# Substitutions in a nanobody against an Aquificae nucleotidyltransferase

The target was a nucleotidyltransferase from Aquificae.

Target sequence: MRRRLEEFEKAFYRLMEAVNEAQSELEIDGVIQRFEFTFELAWKALQEHLREEGIICNSPRRCLKEAYKVGLIEDEKVWLKILEDRNLSVHTYDFSTSRAIFDRIKTLYLDAFEKLLQRLKEY

Starting nanobody, numbered sequentially along the chain: EVQLQASGGGLVQAGGSLRLSCAASRSIDDFDLMGWYRQAPGKQRELVASITLSGTTDYPDSVKGRFAISRDNAENTVYLQMNSLKPEDTAVYYCNTMDDMARQFWGQGTQVTVSS

Computed backbone of the complex, before any changes:
């Protein structure tokens, strides 16, 4: 059963669509909400895959560490920054923080999500 | 689960300084984001300082340059150094932590009163 992978894929494409269309502050806030959801599904898809390989991880940070060790993600630093930005988005208190997170989603995180998605689909 | 104990509040003259402490019941290495919030009567709770696990700090313009957040992992404690205090800084101050699953934990507040 690859249910988490299907959910991650659907969330990723919805995130990509929102990034490509967003211009206003409200639309950028919507991108950040989709980013939070996409990250949640990504680390749960990682967790599901790693469990099938006999590797137990029970938190995003631990699952990202294990994923890097086995080559499922290539750039651990980018993924740790994704985790930091997910946590910062919960503290949404001004637009300049939201804009900075949006810019990193667009320039770094979509690529990282897509690479992980393609890697998990190979199995 | 974590218990957070905030202390160090009190009455201080304008222009003075206070140092707040937030002692955690377990290792603060377990938390990805730690912060201080404040709430004045009739106002919404607002963030005044945050620090990430990597040590990156952030402050709103209203306190930037006057407040400094720091952490001491050996003592499982987060500090807020408040300098050049103003009457507008009068509020109940709360510490907060967030883990990597975005779960938030709050301490009880400590009263800070700045007299003119």
């Amino acid at each position: 059963m690859r249910r988490r992978l299907e959910e991650f894929e659907k969330a990723f494409y919805r995130l990509m669509e929102a990034v490509n269309e967003a211009q206003s502050e409200l639309e950028i806030d919507g991108v950040i909400q989709r980013f939070e959801f996409t990250f949640e599904l990504a680390w749960k898809a990682l967790q599901e895959h790693l469990r099938e390989e006999g590797i137990i991880c029970n938190s995003p940070r631990r699952c990202l560490k294990e994923a890097y060790k086995v080559g499922l993600i290539e750039d651990e630093k980018v993924w740790l920054k994704i985790l930091e930005d997910r946590n910062l988005s919960v503290h949404t208190y001004d637009f300049s923080t939201s804009r900075a997170i949006f810019d990193r989603i667009k320039t770094l995180y979509l690529d990282a999500f897509e690479k992980l998605l393609q890697r998990l689909k190979e199995y | 689960e974590v218990q957070l104990q905030a202390s160090g509040g009190g009455l201080v003259q304008a222009g003075g300084s206070l140092r707040l402490s937030c002692a955690a019941s377990r290792s603060i290495d377990d938390f990805d984001l730690m912060g201080w919030y404040r709430q004045a009567p009739g106002k919404q709770r607002e963030l005044v300082a945050s620090i990430t696990l990597s040590g990156t700090t952030d402050y709103p313009d209203s306190v930037k340059g006057r407040f400094a957040i720091s952490r001491d992992n050996a003592e499982n404690t987060v500090y807020l150094q408040m300098n050049s205090l103003k009457p507008e800084d009068t509020a109940v101050y709360y510490c907060n932590t967030m883990d990597d699953m975005a779960r938030q934990f709050w301490g009880q507040g400590t009263q800070v009163t700045v007299s003119s």

All structures and binding outcomes here were computational predictions, and none was measured.

## CDR3 and CDR1 against the target's helices

The first design made the substitution M98I in CDR3, where the nanobody's Met98 lay against the target's Asn87, Val90 and His91. It was predicted to bind worse than the starting sequence, which remained the baseline. No reliable binding pose emerged, but isoleucine is shorter than methionine and branches near the backbone, so it may have fitted this surface less easily.

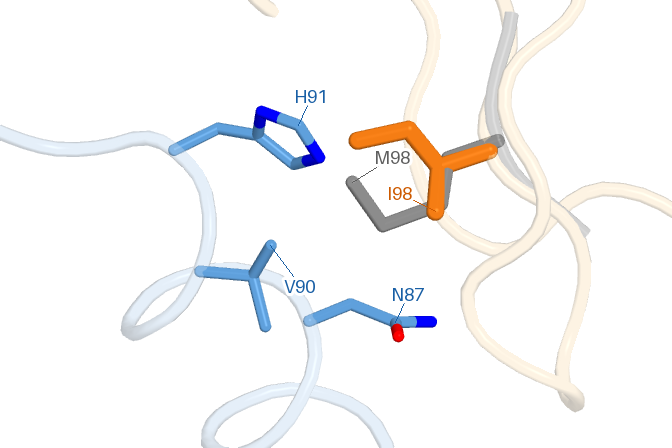
M98I beside the target's Asn87, Val90 and His91, with the old side chain in gray, the new one in orange and target residues in blue. Only one of the repeated predictions is pictured each time, with dashes for its possible hydrogen bonds; some don't hold up in repeat predictions, and the text doesn't count them.

L33R changed a CDR1 leucine that rested on the target's Asn87, Leu88 and His91. The modelled interaction got weaker. The nanobody's placement became uncertain, and a plausible reading is that a long, charged side chain suited this partly nonpolar patch poorly.

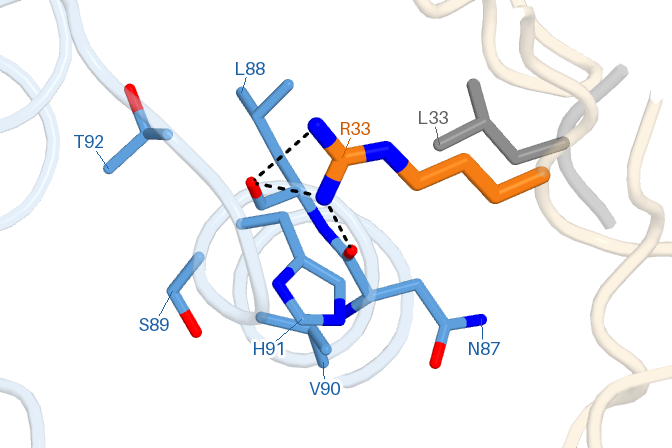
L33R along the target stretch from Asn87 to Thr92.

D100Y replaced a CDR3 aspartate that hydrogen-bonded to the target's Ser59 and the backbone of Arg61. It also sat against the target's Pro60 and Leu83, while its own backbone hydrogen-bonded to Arg86. The substitution was predicted to impair binding severely. There was no dependable pose to inspect, although a large, neutral ring seemed unlikely to reproduce the hydrogen bonding of a compact carboxylate.

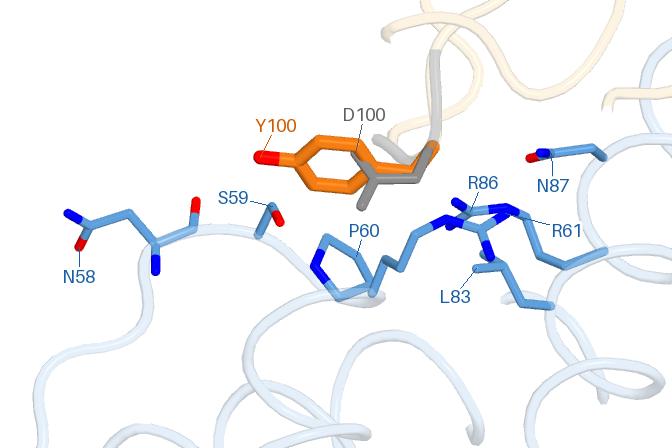
D100Y laid onto the earlier design's pose, near the target's Ser59, Pro60, Arg61, Leu83 and Arg86.

Next door, M101V altered the methionine that leaned on the target's Trp43 and Pro60. This design was expected to be a weaker binder. Its contacts could not be assigned with confidence, but valine, though also hydrophobic, may have been too short to reach those rings.

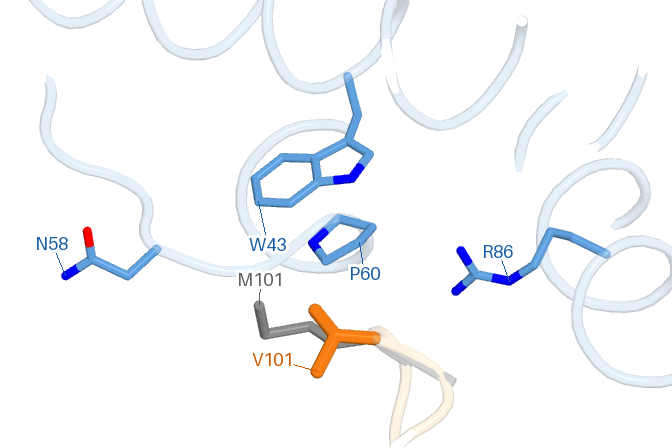
M101V with the target's Trp43, Asn58, Pro60 and Arg86.

D100S put serine in place of the aspartate that bonded to the target's Ser59 and Arg61 backbone. It was predicted to bind far worse, with no well-defined complex. Serine is small and polar, so excess bulk could hardly be the cause. The loss of the carboxylate was a likelier one.

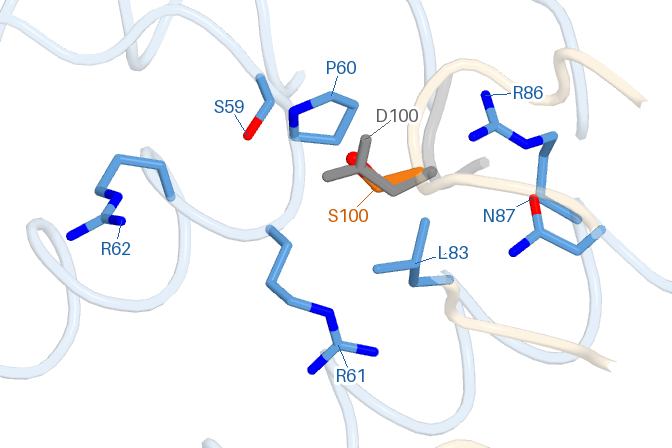
D100S among the target's Ser59, Pro60, Arg61, Leu83 and Arg86.

Back in CDR1, L33Y introduced an aromatic ring where leucine had touched the target's Asn87, Leu88 and His91. The change was predicted to be harmful and left the pose unresolved. Tyrosine and arginine are both larger and more polar than leucine, so either property might explain the results at this position.

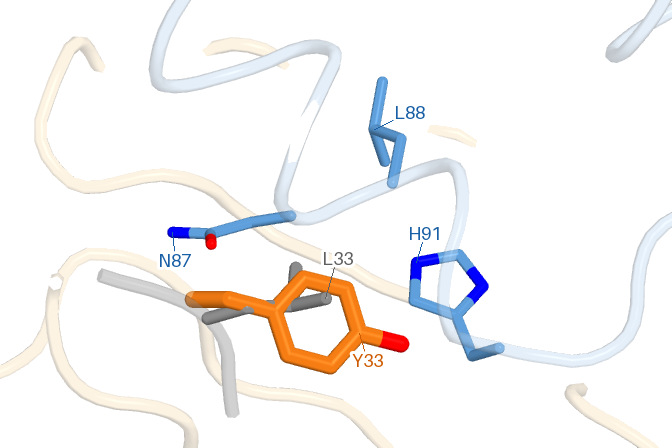
L33Y facing the target's Asn87, Leu88 and His91.

D100W exchanged the hydrogen-bonding aspartate beside the target's Ser59, Pro60 and Arg61 for tryptophan. The modelled interaction became much weaker, and no trustworthy arrangement was found. Whatever packing the broad ring could offer apparently did not compensate for removing the acid.

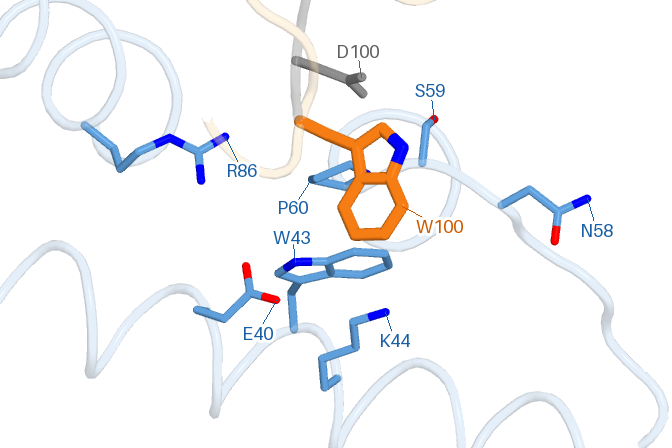
D100W with target residues including Trp43, Asn58, Ser59, Pro60 and Arg86.

N96R changed an asparagine at the base of CDR3 that only grazed the target's His91. The design was predicted to bind worse and could not be placed reliably. So faint an original contact did not explain the loss, though arginine's size or charge may have been hard to accommodate.

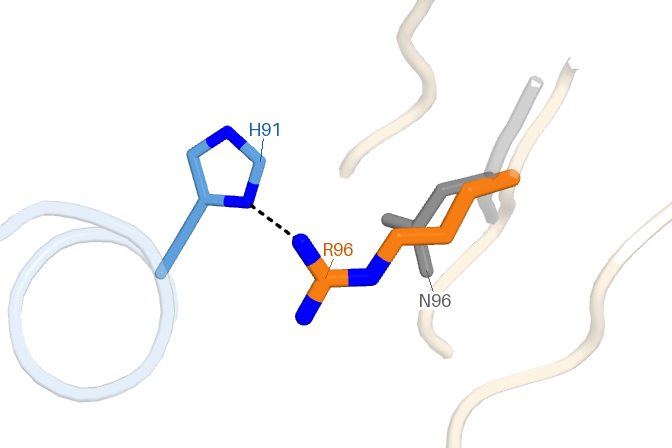
N96R next to the target's His91.

In CDR1, D32Q replaced an aspartate that formed a salt bridge with the target's Arg61 and a hydrogen bond with Asn87. It was predicted to impair binding, and the new contacts were uncertain. Glutamine can still hydrogen-bond, but it is longer and neutral, which suggested that the charge pairing mattered.

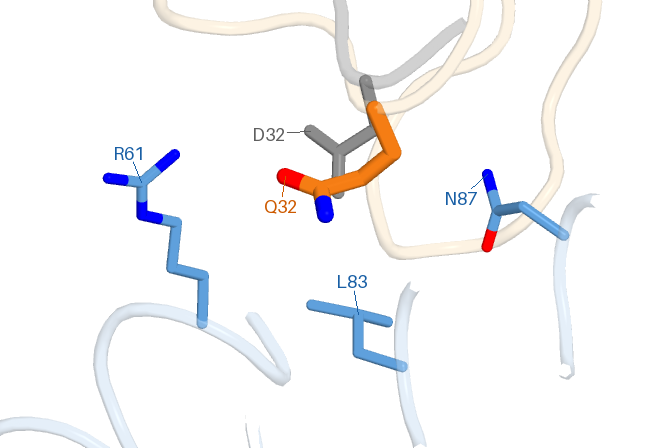
D32Q near the target's Arg61, Leu83 and Asn87.

D100L placed leucine where aspartate had combined hydrogen bonds with packing against the target's Pro60 and Leu83. The result was expected to be a much weaker binder and had no convincing pose. Leucine roughly shares aspartate's branched shape, so shape alone was probably insufficient. The starting sequence was still the baseline.

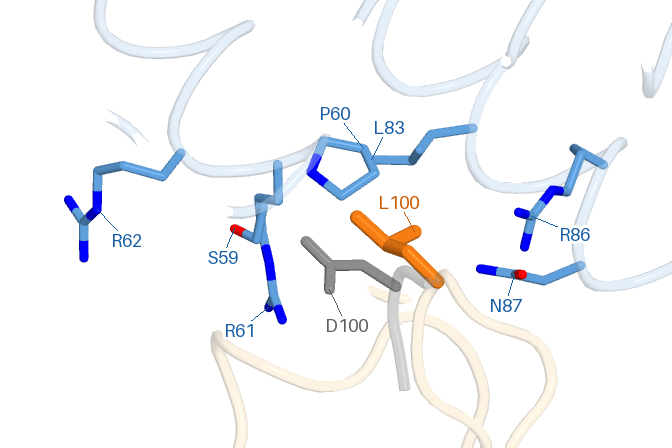
D100L surrounded by the target's Ser59, Pro60, Arg61, Leu83 and Arg86.

A102K lengthened a CDR3 alanine that made only glancing contact with the target's Arg86, Asn87 and Val90. This design was predicted to bind far better and became the baseline. Lys102 formed a salt bridge with the target's Glu40 and lay against Arg86, while the nanobody's Thr52 gained a hydrogen bond to the target's Glu84. Lysine probably helped by reaching an acidic partner that alanine could not, and by adding packing along the way. These gains apparently outweighed having its positive charge close to that of Arg86.

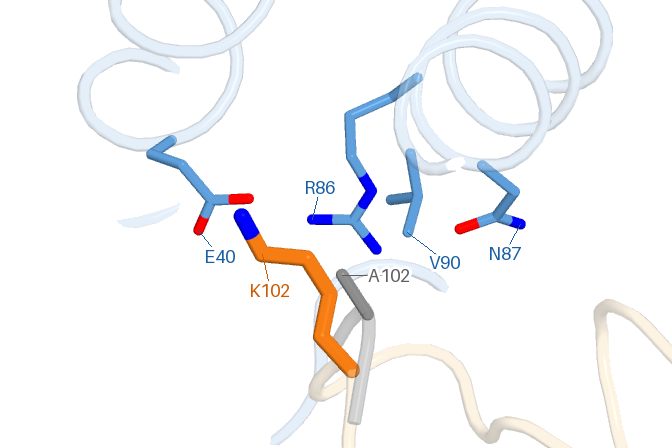
A102K with the target's Glu40, Arg86, Asn87 and Val90.

## The CDR2 side of the interface

With Lys102 in place, L53S changed a CDR2 leucine that just brushed the target's Arg61. The modelled interaction got much weaker, so the substitution was dropped. Ser53 made only marginal contact with the target's Arg61 and Glu84. Elsewhere, the nanobody's Leu47 came away from the target's His91, and its Thr56 lost a hydrogen bond to Glu84.

Other shifts looked favorable: the nanobody's Asp32 and Asp100 gained packing against the target's Leu83 and Arg61, respectively, and its Asp61 no longer sat near the target's like-charged Asp94. The contacts did not readily explain so large a loss, although the scattered changes suggested that the nanobody had settled differently.

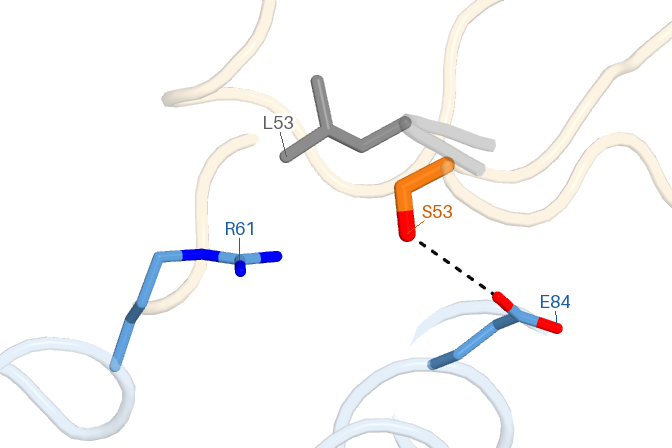
L53S with the target's Arg61 and Glu84.

D58V replaced a CDR2 aspartate that hydrogen-bonded to the target's Thr97 and lay near its negatively charged Asp94. It was predicted to improve binding and joined A102K in the baseline. Val58 packed against the target's His91, and the nanobody's Ser50 gained both packing and a hydrogen bond with that histidine. Lys102 also picked up a salt bridge to the target's Glu36.

In exchange, the nanobody lost the hydrogen bond from its Tyr37 to His91, the contact of its Leu47 with Tyr93, and the salt bridge from its Lys64 to Asp94. Relief of the repulsion between acids, together with a nonpolar neighbor for His91, may have tipped the balance.

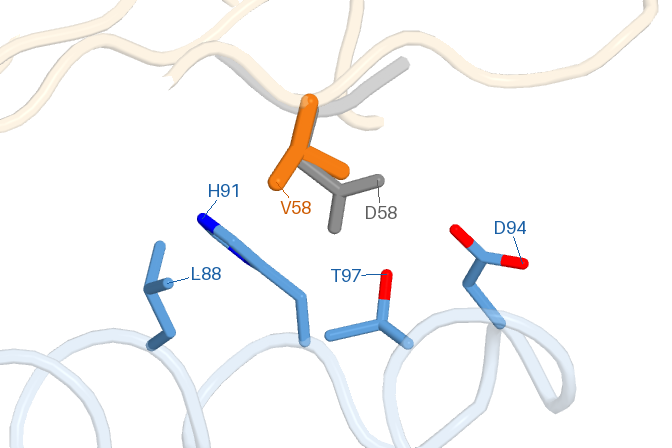
D58V beside the target's Leu88, His91, Asp94 and Thr97.

## Around the target's Pro60 and Arg61

D100W was then made on the baseline carrying Val58 and Lys102, in which Asp100 still bonded to the target's Ser59 and Arg61 backbone. It was predicted to be very harmful and was not kept. This time the contacts could be read: Trp100 lay against the target's Trp43, Asn58, Ser59 and Pro60 and retained the backbone hydrogen bond to Arg86, but the bonds to Ser59 and Arg61 were gone.

The nanobody's Met101 also lost its packing against Trp43, Ser59 and Pro60, while its Asp32 gained packing against the target's Asn87. Tryptophan thus seemed to give up aspartate's side-chain hydrogen bonds largely to take over a surface that its neighbor already covered.

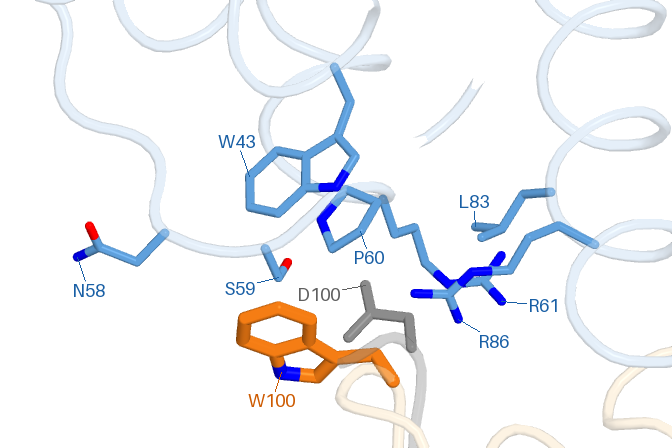
D100W with the target's Trp43, Asn58, Ser59, Pro60 and Arg61.

D100V substituted valine for the same aspartate, seated by the target's Ser59, Pro60, Arg61 and Leu83. The design was predicted to bind far worse, gave no credible pose and left the baseline unchanged. Like tyrosine, serine, tryptophan and leucine, valine lacks a carboxylate, which was the simplest explanation for all of them. Aspartate may have been especially suitable because backbone NH groups at the start of a helix, where the target's Arg61 sat, are good partners for a negative charge.

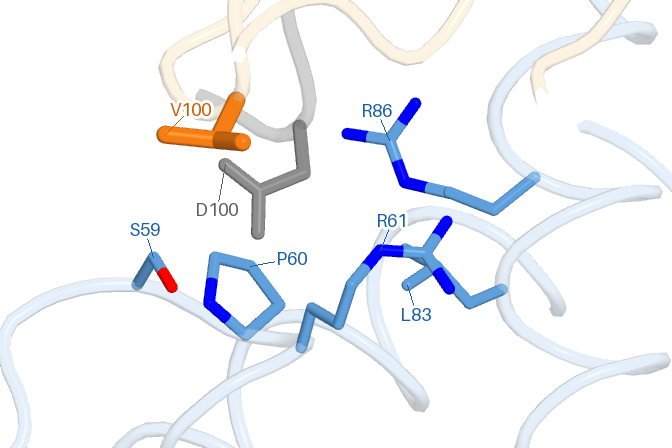
D100V near the target's Ser59, Pro60, Arg61, Leu83 and Arg86.

D32P put proline in place of the CDR1 aspartate paired with the target's Arg61 and Asn87. The modelled interaction weakened, and the substitution was discarded. Pro32 only skimmed those residues, although the nanobody's Asp100 gained packing against Arg61. As with glutamine, the missing salt bridge was a likely cause, and proline may also have constrained the loop.

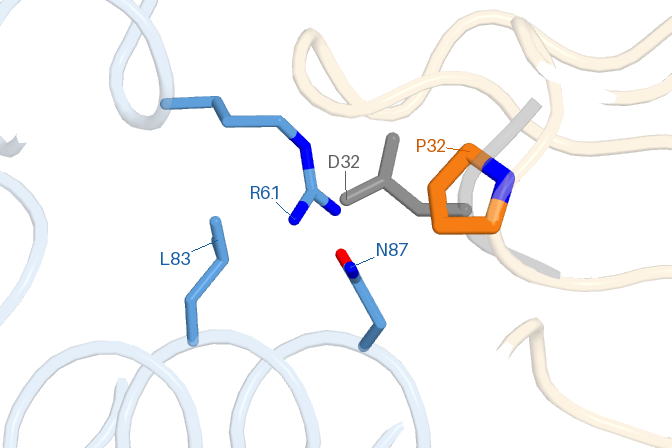
D32P alongside the target's Arg61, Leu83 and Asn87.

## The interface as a whole

The best design carried D58V and A102K and was expected to be a much stronger binder than the starting nanobody, with a confidently predicted interface.

Its sequence: EVQLQASGGGLVQAGGSLRLSCAASRSIDDFDLMGWYRQAPGKQRELVASITLSGTTVYPDSVKGRFAISRDNAENTVYLQMNSLKPEDTAVYYCNTMDDMKRQFWGQGTQVTVSS

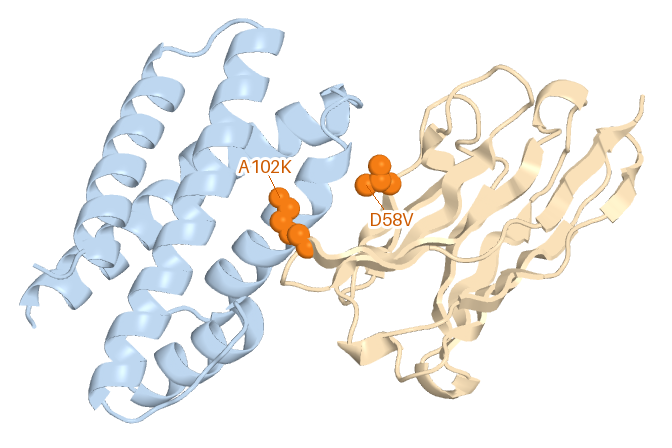
The whole final complex, with the target in pale blue, the nanobody in pale orange and the side chains introduced by D58V and A102K as orange spheres.

The predictions favored a binder with aspartate at position 100, hydrogen-bonded to the target's Ser59 and Arg61 backbone, and another at 32 to pair with Arg61's charge. In CDR3 they preferred flexible methionines at 98 and 101, against the target's Val90 and Trp43 respectively, and a long, positive lysine at 102 within reach of the target's Glu36 or Glu40. In CDR2 they favored leucine at 53 and a small nonpolar valine at 58, which joined the nanobody's Leu47 and Ser50 around the target's His91. The nanobody's Thr52, Ser54 and Thr56 hydrogen-bonded to the target's Glu84 in the best model, though these positions were never varied.

The predictions argued most strongly against replacing Asp100 or shrinking Leu53 to serine. They also disfavored removing the charge at 32, putting larger, more polar residues at 33 or arginine at 96, and trading either CDR3 methionine for a shorter, branched side chain.